# Minibinder variants against formamidopyrimidine-DNA glycosylase

Target, the *Wolbachia pipientis* wMel enzyme: PELPEVEVISNFLLDKIKNKQISNVIVNNWNLRAPITKNIDDMLKGKVIRNIKRRGKYTIWNTDGSVAVIIHLGMSGKLIYADHDQMRNKHDHVVFLFSDNTSIIFNDPRRFGLVIVLNKEQETDFFSDFGIEPLTDEFSGDYLQELLKNKKVNIKSALMDNKSIVGVGNIYASESLFRARISPLRSAKNLTYRECEKLAAEIKNTLSDAIAAGGSTLKDYAQPSGSAGYFQNNFYVYGKVQKPCKICNNIITLIRQNGRSTYFCNACQN

Starting binder, 71 residues: DLSPEERRWFRAVLKWGRLMMALQDILAEGLKEAEEEGYDLDDDEAYDKFFSDPLIAALRREHMGDDADDD

A model of the two together, with the target as the first chain:
């Protein structure tokens, strides 16, 4: 999940669990790759969820007890809303049970997710080196030009650096670069100001479109309701290797950049 | 107000957060390839295979220090 998918999840959860009281947190499997907060049940029992927000690819549940639940879905993590008792499924590692007998279930087959509870000081420290949120007014062509002016790396890698800009991963970097007509092979420092303006706008447009579509459904992402996102139906380049470009009919190119697949149209992107 | 154990835990959490920032897309590609090769990603053997990749192991050691698995 990238920024759009986590935003959709966070908005759904806000609608479903805001103002619910946590009765228990049940940990069926402590053995995630990252350590779960040891006393999670004791810290959260009795607390009321007051707000849910997103930072980068993290969903953050603020409680009335001066602690927050911080969740990253990793590669395969899902948050499932259950409005009644539900049989335990394989990989249901953490269950947040509410006083009204609804629950949120963290299911994660590959166990790369993160489930922790932080106080306010720890939360600030945890996010202290995270980059700008791309959907804010502060993320602009001016910001992007200043960010990129000394970066020799290719533009796609520069966009995906979460210390610079949060939440833009491989899908949305590839799609945004196509919409801006910028080759992912370009050195970041060589983008002109006009290209930075266009790219910043297209990043916002691409992410906003994906949020409106409920995110992208690939192999492992699902909304907590079980509904699929459909933004993948609007992909121009991502995953389209050997298929014609929707704009110019030239075949979409796949290359490897820093161990990642990069999809682009050689004719449309310079 | 944090005990020594709680401070160690939080430092480990910070290291894992930074590791995930560095590895997420590489991890996605590697796990997709392993699954296409028929590996069962439901168990610890798939995890161990993934972390045996020299680049992944090196990044894990850089961000985790003594807490990383051998390799």

The site on this DNA repair enzyme mixes nonpolar residues, including Pro35, Met75, Phe112 and Phe126, with basic ones such as Arg33, Arg110, Arg111 and Arg260. Target Asp125 and Asp129 add some negative charge. All structures and outcomes here come from computational predictions of the interface, with nothing measured.

## Helix 1 and the target's Gly74 loop

The first candidate, p.Leu14Lys, is a predicted gain over the start. The starting binder cannot be placed reliably on the target, whereas Lys14 in helix 1 forms a salt bridge with target Asp125 and rests against Phe126. Lysine probably suits this spot because it offers both a charged tip and a nonpolar stem. This becomes the reference, the best design so far, on which new candidates are built and judged.

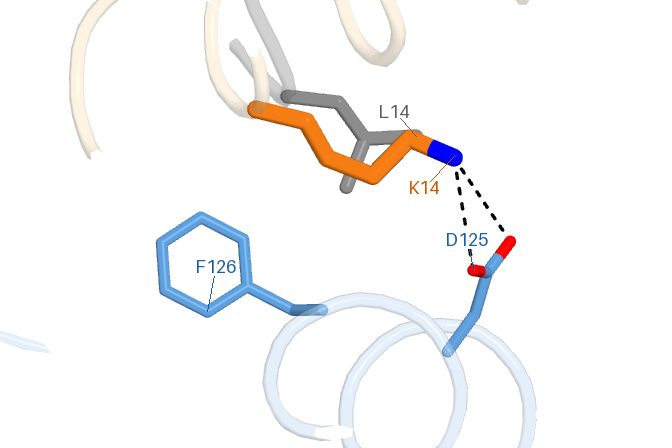
Binder p.Leu14Lys with target Asp125 and Phe126, showing the old side chain in gray, the new in orange and target residues in blue. Dashes in these pictures mark polar contacts in a single prediction; some don't hold up in repeat predictions, and the text doesn't count them.

The mutation p.Gln24Pro is expected to hurt. Binder Gln24 hydrogen-bonds to the backbone of target Gly74 and lies against Met75, while proline only grazes target His72 and Met75. Proline may also distort the helix, which would fit binder Trp9 and Val13 losing contacts further along it.

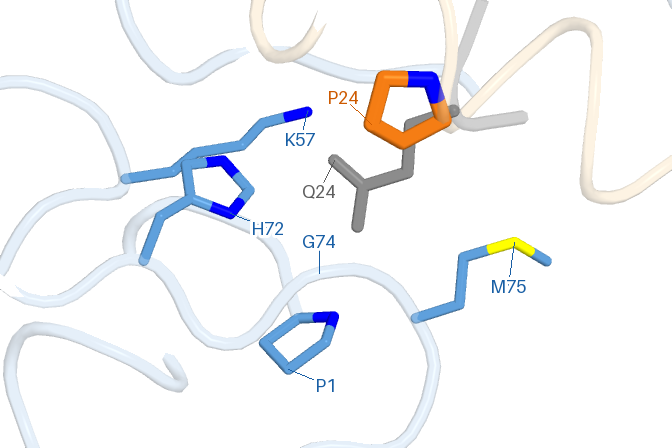
Binder p.Gln24Pro with target His72, Gly74 and Met75.

At the same position, p.Gln24Ser gives a predicted loss. Serine only brushes target Lys57 and Met75, and the Gly74 bond is gone. Polarity is apparently not enough without glutamine's reach.

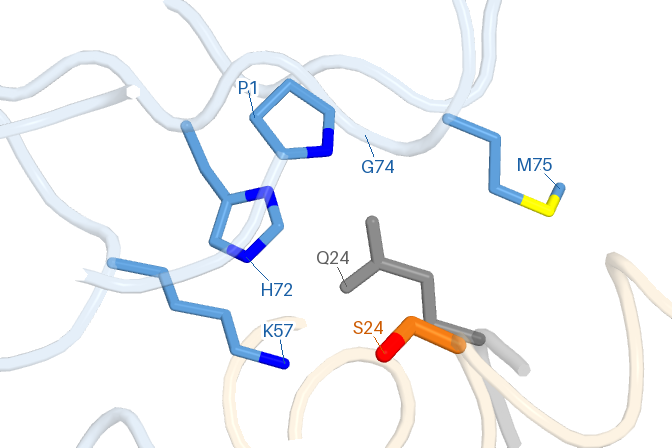
Binder p.Gln24Ser with target Lys57, Gly74 and Met75.

## Around target Arg110 and Phe112

With p.Glu35Val, the predicted loss is large. Binder Glu35, in helix 1, makes salt bridges with target Arg110 and Lys219. Valine cannot pair with either, which probably explains why the binder no longer has a dependable placement.

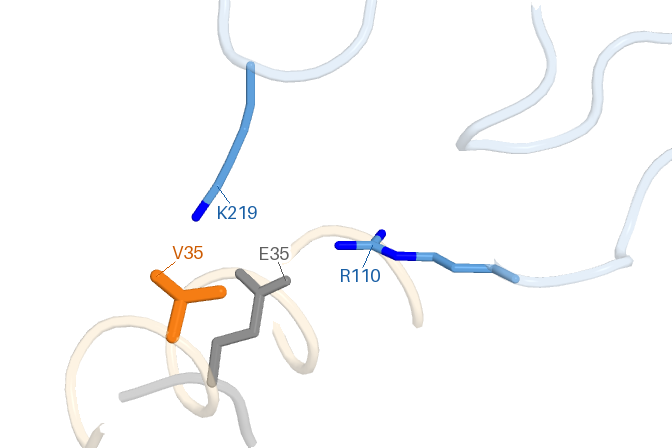
Binder p.Glu35Val laid onto the reference pose, with target Arg110 and Lys219.

In helix 2, p.Phe51Met leaves the prediction essentially unchanged. Binder Phe51 leans on target Phe112, while methionine finds no lasting partner. Other contacts come and go, including a new salt bridge from binder Glu33 to target Arg256, and these may balance out. The reference keeps Phe51.

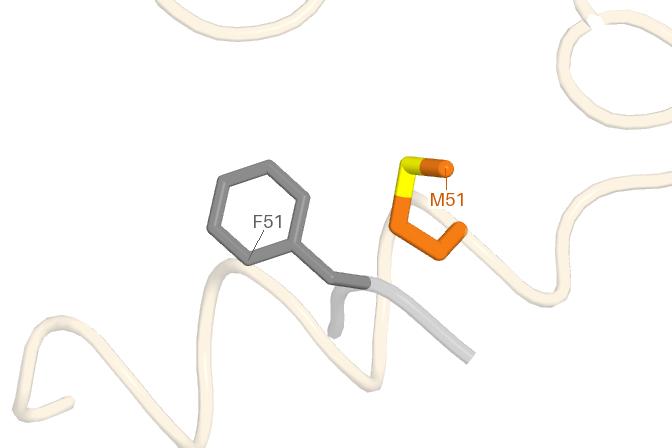
Binder p.Phe51Met, with the old binder laid onto the new pose and no target residue near enough to draw.

The combination p.Tyr47Trp + p.Phe51Met + p.His63Leu is expected to make little difference. Binder Tyr47 lies against target Arg33 and Arg110; tryptophan keeps the first and trades the second for Phe112. Binder Met51 again lacks a stable contact, as does position 63 in helix 3 with either residue. Tryptophan seems tolerated in this company, but none of the three is carried forward.

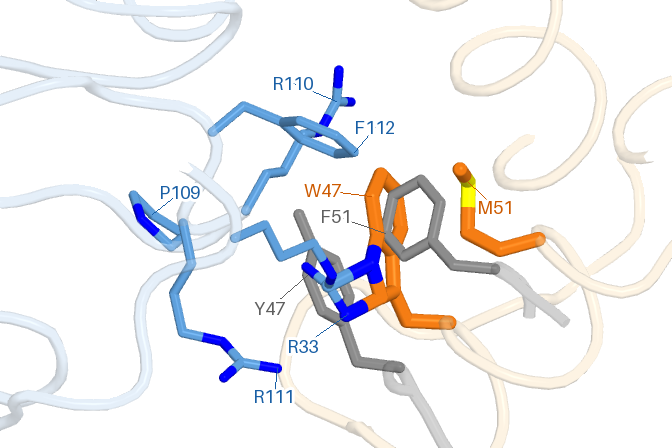
Binder p.Tyr47Trp + p.Phe51Met with target Arg33, Arg110 and Phe112.

## Along helix 1 and into the following loop

Introducing p.Ala22Pro is expected to hurt badly. The backbone of binder Ala22 hydrogen-bonds to target Arg260, and with proline no reliable complex emerges. Proline lacks the amide hydrogen needed within a helix, so a disrupted helix 1 is a likely cause.

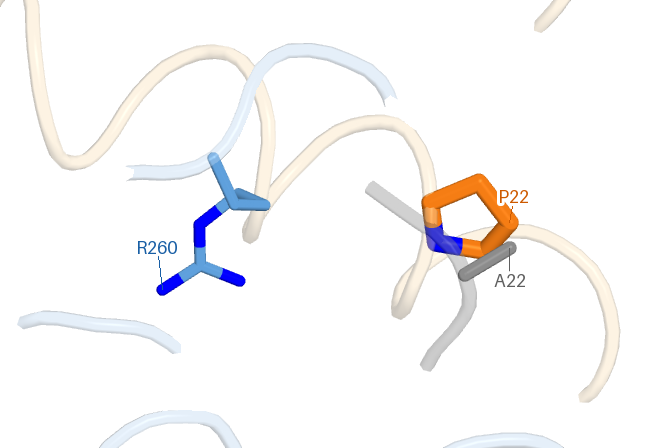
Binder p.Ala22Pro with target Arg260.

The candidate p.Phe10Ile + p.Met21Val + p.Ala28Ile brings a large predicted loss. In the reference, binder Phe10 nestles among target Leu118, Gln122, Asp125 and Phe126. Binder Met21 meets target Phe130 and Asn162, and binder Ala28 sits against target Met75. After the changes, the binder's placement is uncertain. All three replacements are β-branched, which could weaken the helix as well as alter its fit, but their effects cannot be separated.

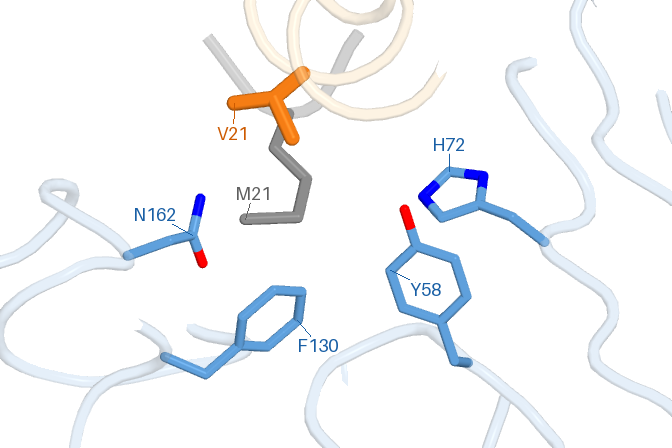
Binder p.Met21Val laid onto the reference pose, with target Tyr58, His72, Phe130 and Asn162.

In the loop, p.Asp43Glu is a predicted loss. Neither acid holds a contact with the target. Elsewhere, binder Glu29 loses its bond to the backbone of target Ser261, while binder Glu33 gains a salt bridge to target Arg256. The same exchange accompanies the neutral p.Phe51Met, so the contacts do not explain this result.

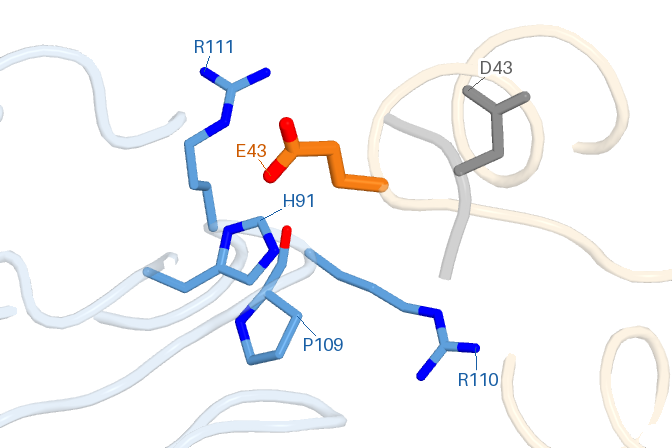
Binder p.Asp43Glu with target His91, Arg110 and Arg111, the old binder laid onto the new pose.

Together, p.Trp9Leu + p.Asp42Thr + p.Tyr47Met are expected to hurt severely. Binder Trp9 hydrogen-bonds to the backbone of target Pro35 and covers Pro35, Thr37, Ile116 and Leu118. Binder Asp42 only skims target Lys90 and His91, while binder Tyr47 rests on target Arg33 and Arg110. The variant has no convincing bound arrangement. Losing two aromatic side chains is a plausible reason, though no single mutation can be blamed.

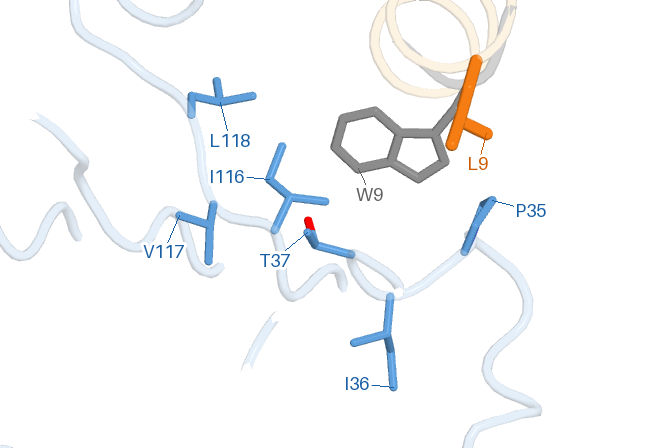
Binder p.Trp9Leu with target Pro35, Thr37, Ile116 and Leu118.

## The target's Arg33, Gly74 and Arg111 loops

For p.Ala12Ile + p.Leu23His + p.Asp44Glu, the result is a large predicted gain. Binder Ala12 and Asp44 have no regular partners, but Ile12 now reaches target Pro35, and Glu44 in helix 2 forms salt bridges with target Arg33 and Arg111. Binder His23, like the leucine before it, only grazes target Arg260. Binder Arg18 and Met20 also gain contacts. Longer side chains at 12 and 44 plausibly close gaps to the target, although neither is tested alone. All three mutations join Lys14 in the new reference.

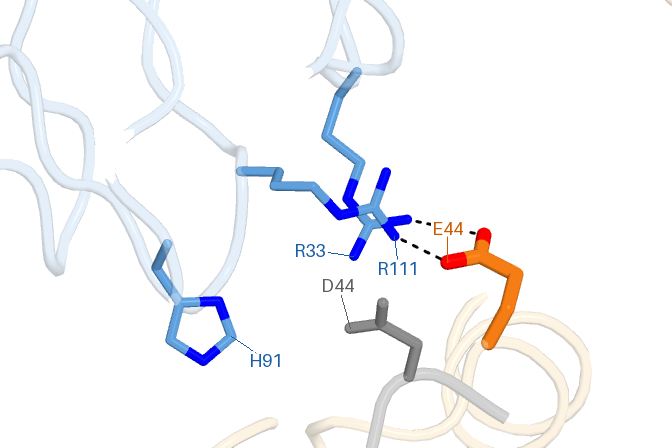
Binder p.Asp44Glu with target Arg33, His91 and Arg111.

Against that reference, p.Gln24Met is expected to hurt considerably. Methionine lies against target Gly74, Met75 and Phe112, but gives up glutamine's hydrogen bond to the Gly74 backbone. Binder Trp16 also loses its bond to the backbone of target Phe112, and binder Met20 its packing against target Gly74 and Met75. Nonpolar contact seems a poor substitute for the amide here.

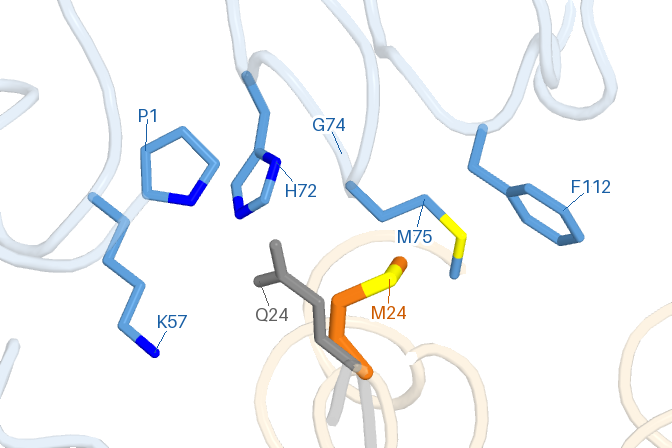
Binder p.Gln24Met with target Gly74, Met75 and Phe112.

The set p.Glu5Leu + p.Leu41Asp + p.Glu44Lys produces a large predicted loss. Binder position 5 loses its salt bridge to target Lys38, and position 44 loses those to target Arg33 and Arg111. In the binder's loop, Asp41 keeps leucine's contact with target Arg110, adds a salt bridge to it, and bonds through its backbone to target Arg111. These additions apparently cannot compensate. Lysine near two arginines is a reasonable suspect, but is not isolated here.

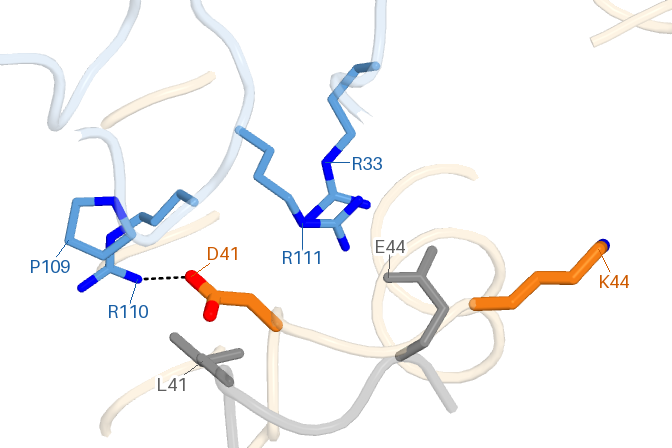
Binder p.Leu41Asp + p.Glu44Lys with target Arg33, Arg110 and Arg111.

On its own, p.Tyr47Phe is expected to hurt greatly. In this reference, binder Tyr47 sits against target Arg33 and Phe112; without its hydroxyl, the binder cannot be placed with confidence. A polar group on the ring may matter, which would fit the earlier tolerance of tryptophan. However, no hydrogen bond from the hydroxyl to the target is seen, so the size of the effect is unexplained.

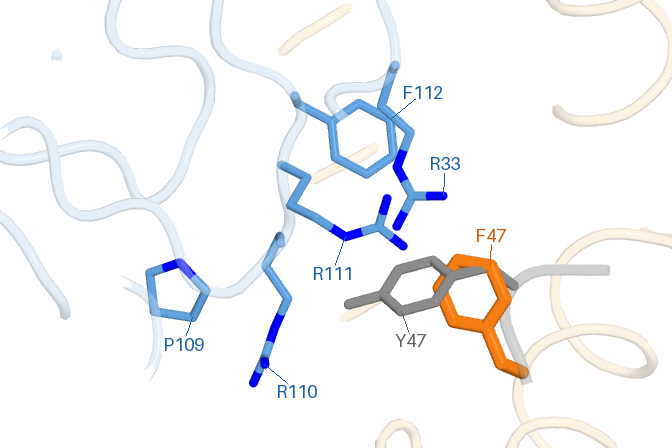
Binder p.Tyr47Phe laid onto the reference pose, with target Arg33, Arg110 and Phe112.

## Positions across helix 1

Combining p.Glu5Asp + p.Gln24Glu + p.Leu31Phe gives a large predicted loss. The shorter binder Asp5 drops the salt bridge to target Lys38. Binder Glu24 pairs with target Lys57, hydrogen-bonds to His72 and touches Met75, but lacks the Gly74 bond. Binder Phe31 keeps leucine's partners, target Met75, Arg110 and Phe112. The cause is not isolated, though every replacement of Gln24 loses that backbone bond and appears in a poorer candidate.

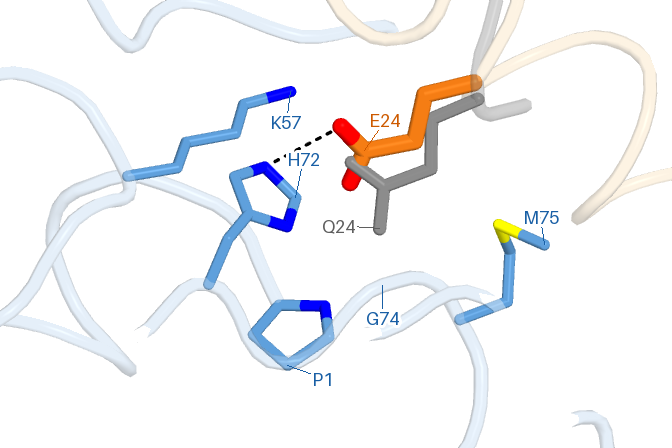
Binder p.Gln24Glu with target Lys57, His72, Gly74 and Met75.

The mutation p.Ala34Leu is expected to help. Neither residue makes a persistent contact with the target. Elsewhere, binder Ile26 regains contact with target Gly259, and binder Arg18 loses its packing against target Phe130. These shifts offer no clear explanation, and the effect may act through the binder's own fold. Leu34 is kept.

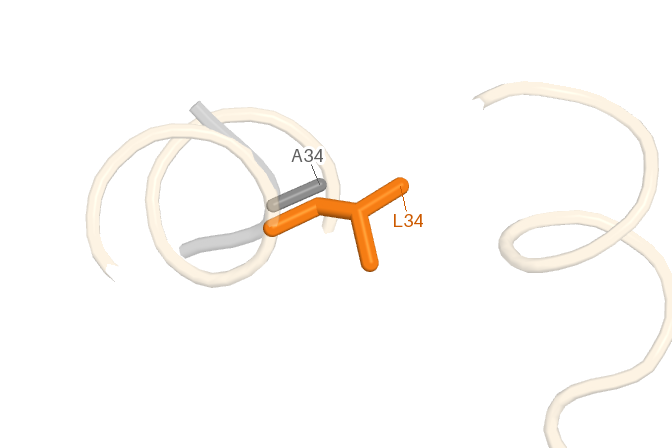
Binder p.Ala34Leu, with no target residue near enough to draw.

## The whole interface

The best design overall carries p.Ala12Ile + p.Leu14Lys + p.Leu23His + p.Ala34Leu + p.Asp44Glu, a large predicted gain over the start.

Its sequence: DLSPEERRWFRIVKKWGRLMMAHQDILAEGLKELEEEGYDLDDEEAYDKFFSDPLIAALRREHMGDDADDD

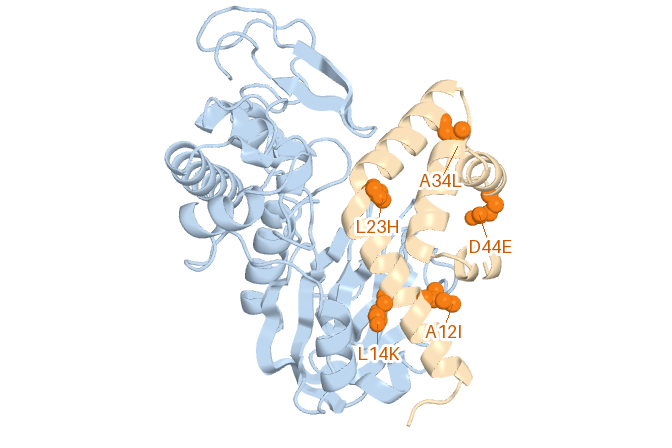
The final complex, with the target pale blue, the binder pale orange and side chains that differ from the start as orange spheres.

The predictions favor a long helix 1 with a broad nonpolar face. Binder Trp9, Phe10, Ile12 and Val13 cover the target around Pro35, Leu118 and Phe126, while binder Trp16, Met20, Ala28 and Leu31 gather around target Met75 and Phe112. Helix 2 adds aromatic contacts, with tyrosine, or possibly tryptophan, preferred at 47. Leucine is favored over alanine at 34 despite having no steady partner on the target.

Among the binder's polar positions, the predictions favor lysine at 14 for target Asp125, glutamine at 24 for the target Gly74 backbone, and glutamate at 35 for target Arg110 and Lys219. Glutamate at 44, facing target Arg33 and Arg111, also looks useful, though that evidence comes from combined mutations. They disfavor proline within helix 1, replacing Gln24, removing the Tyr47 hydroxyl and stripping acids that face the target's basic residues. Less certainly, they also argue against shrinking the large side chains at 9, 10 and 21.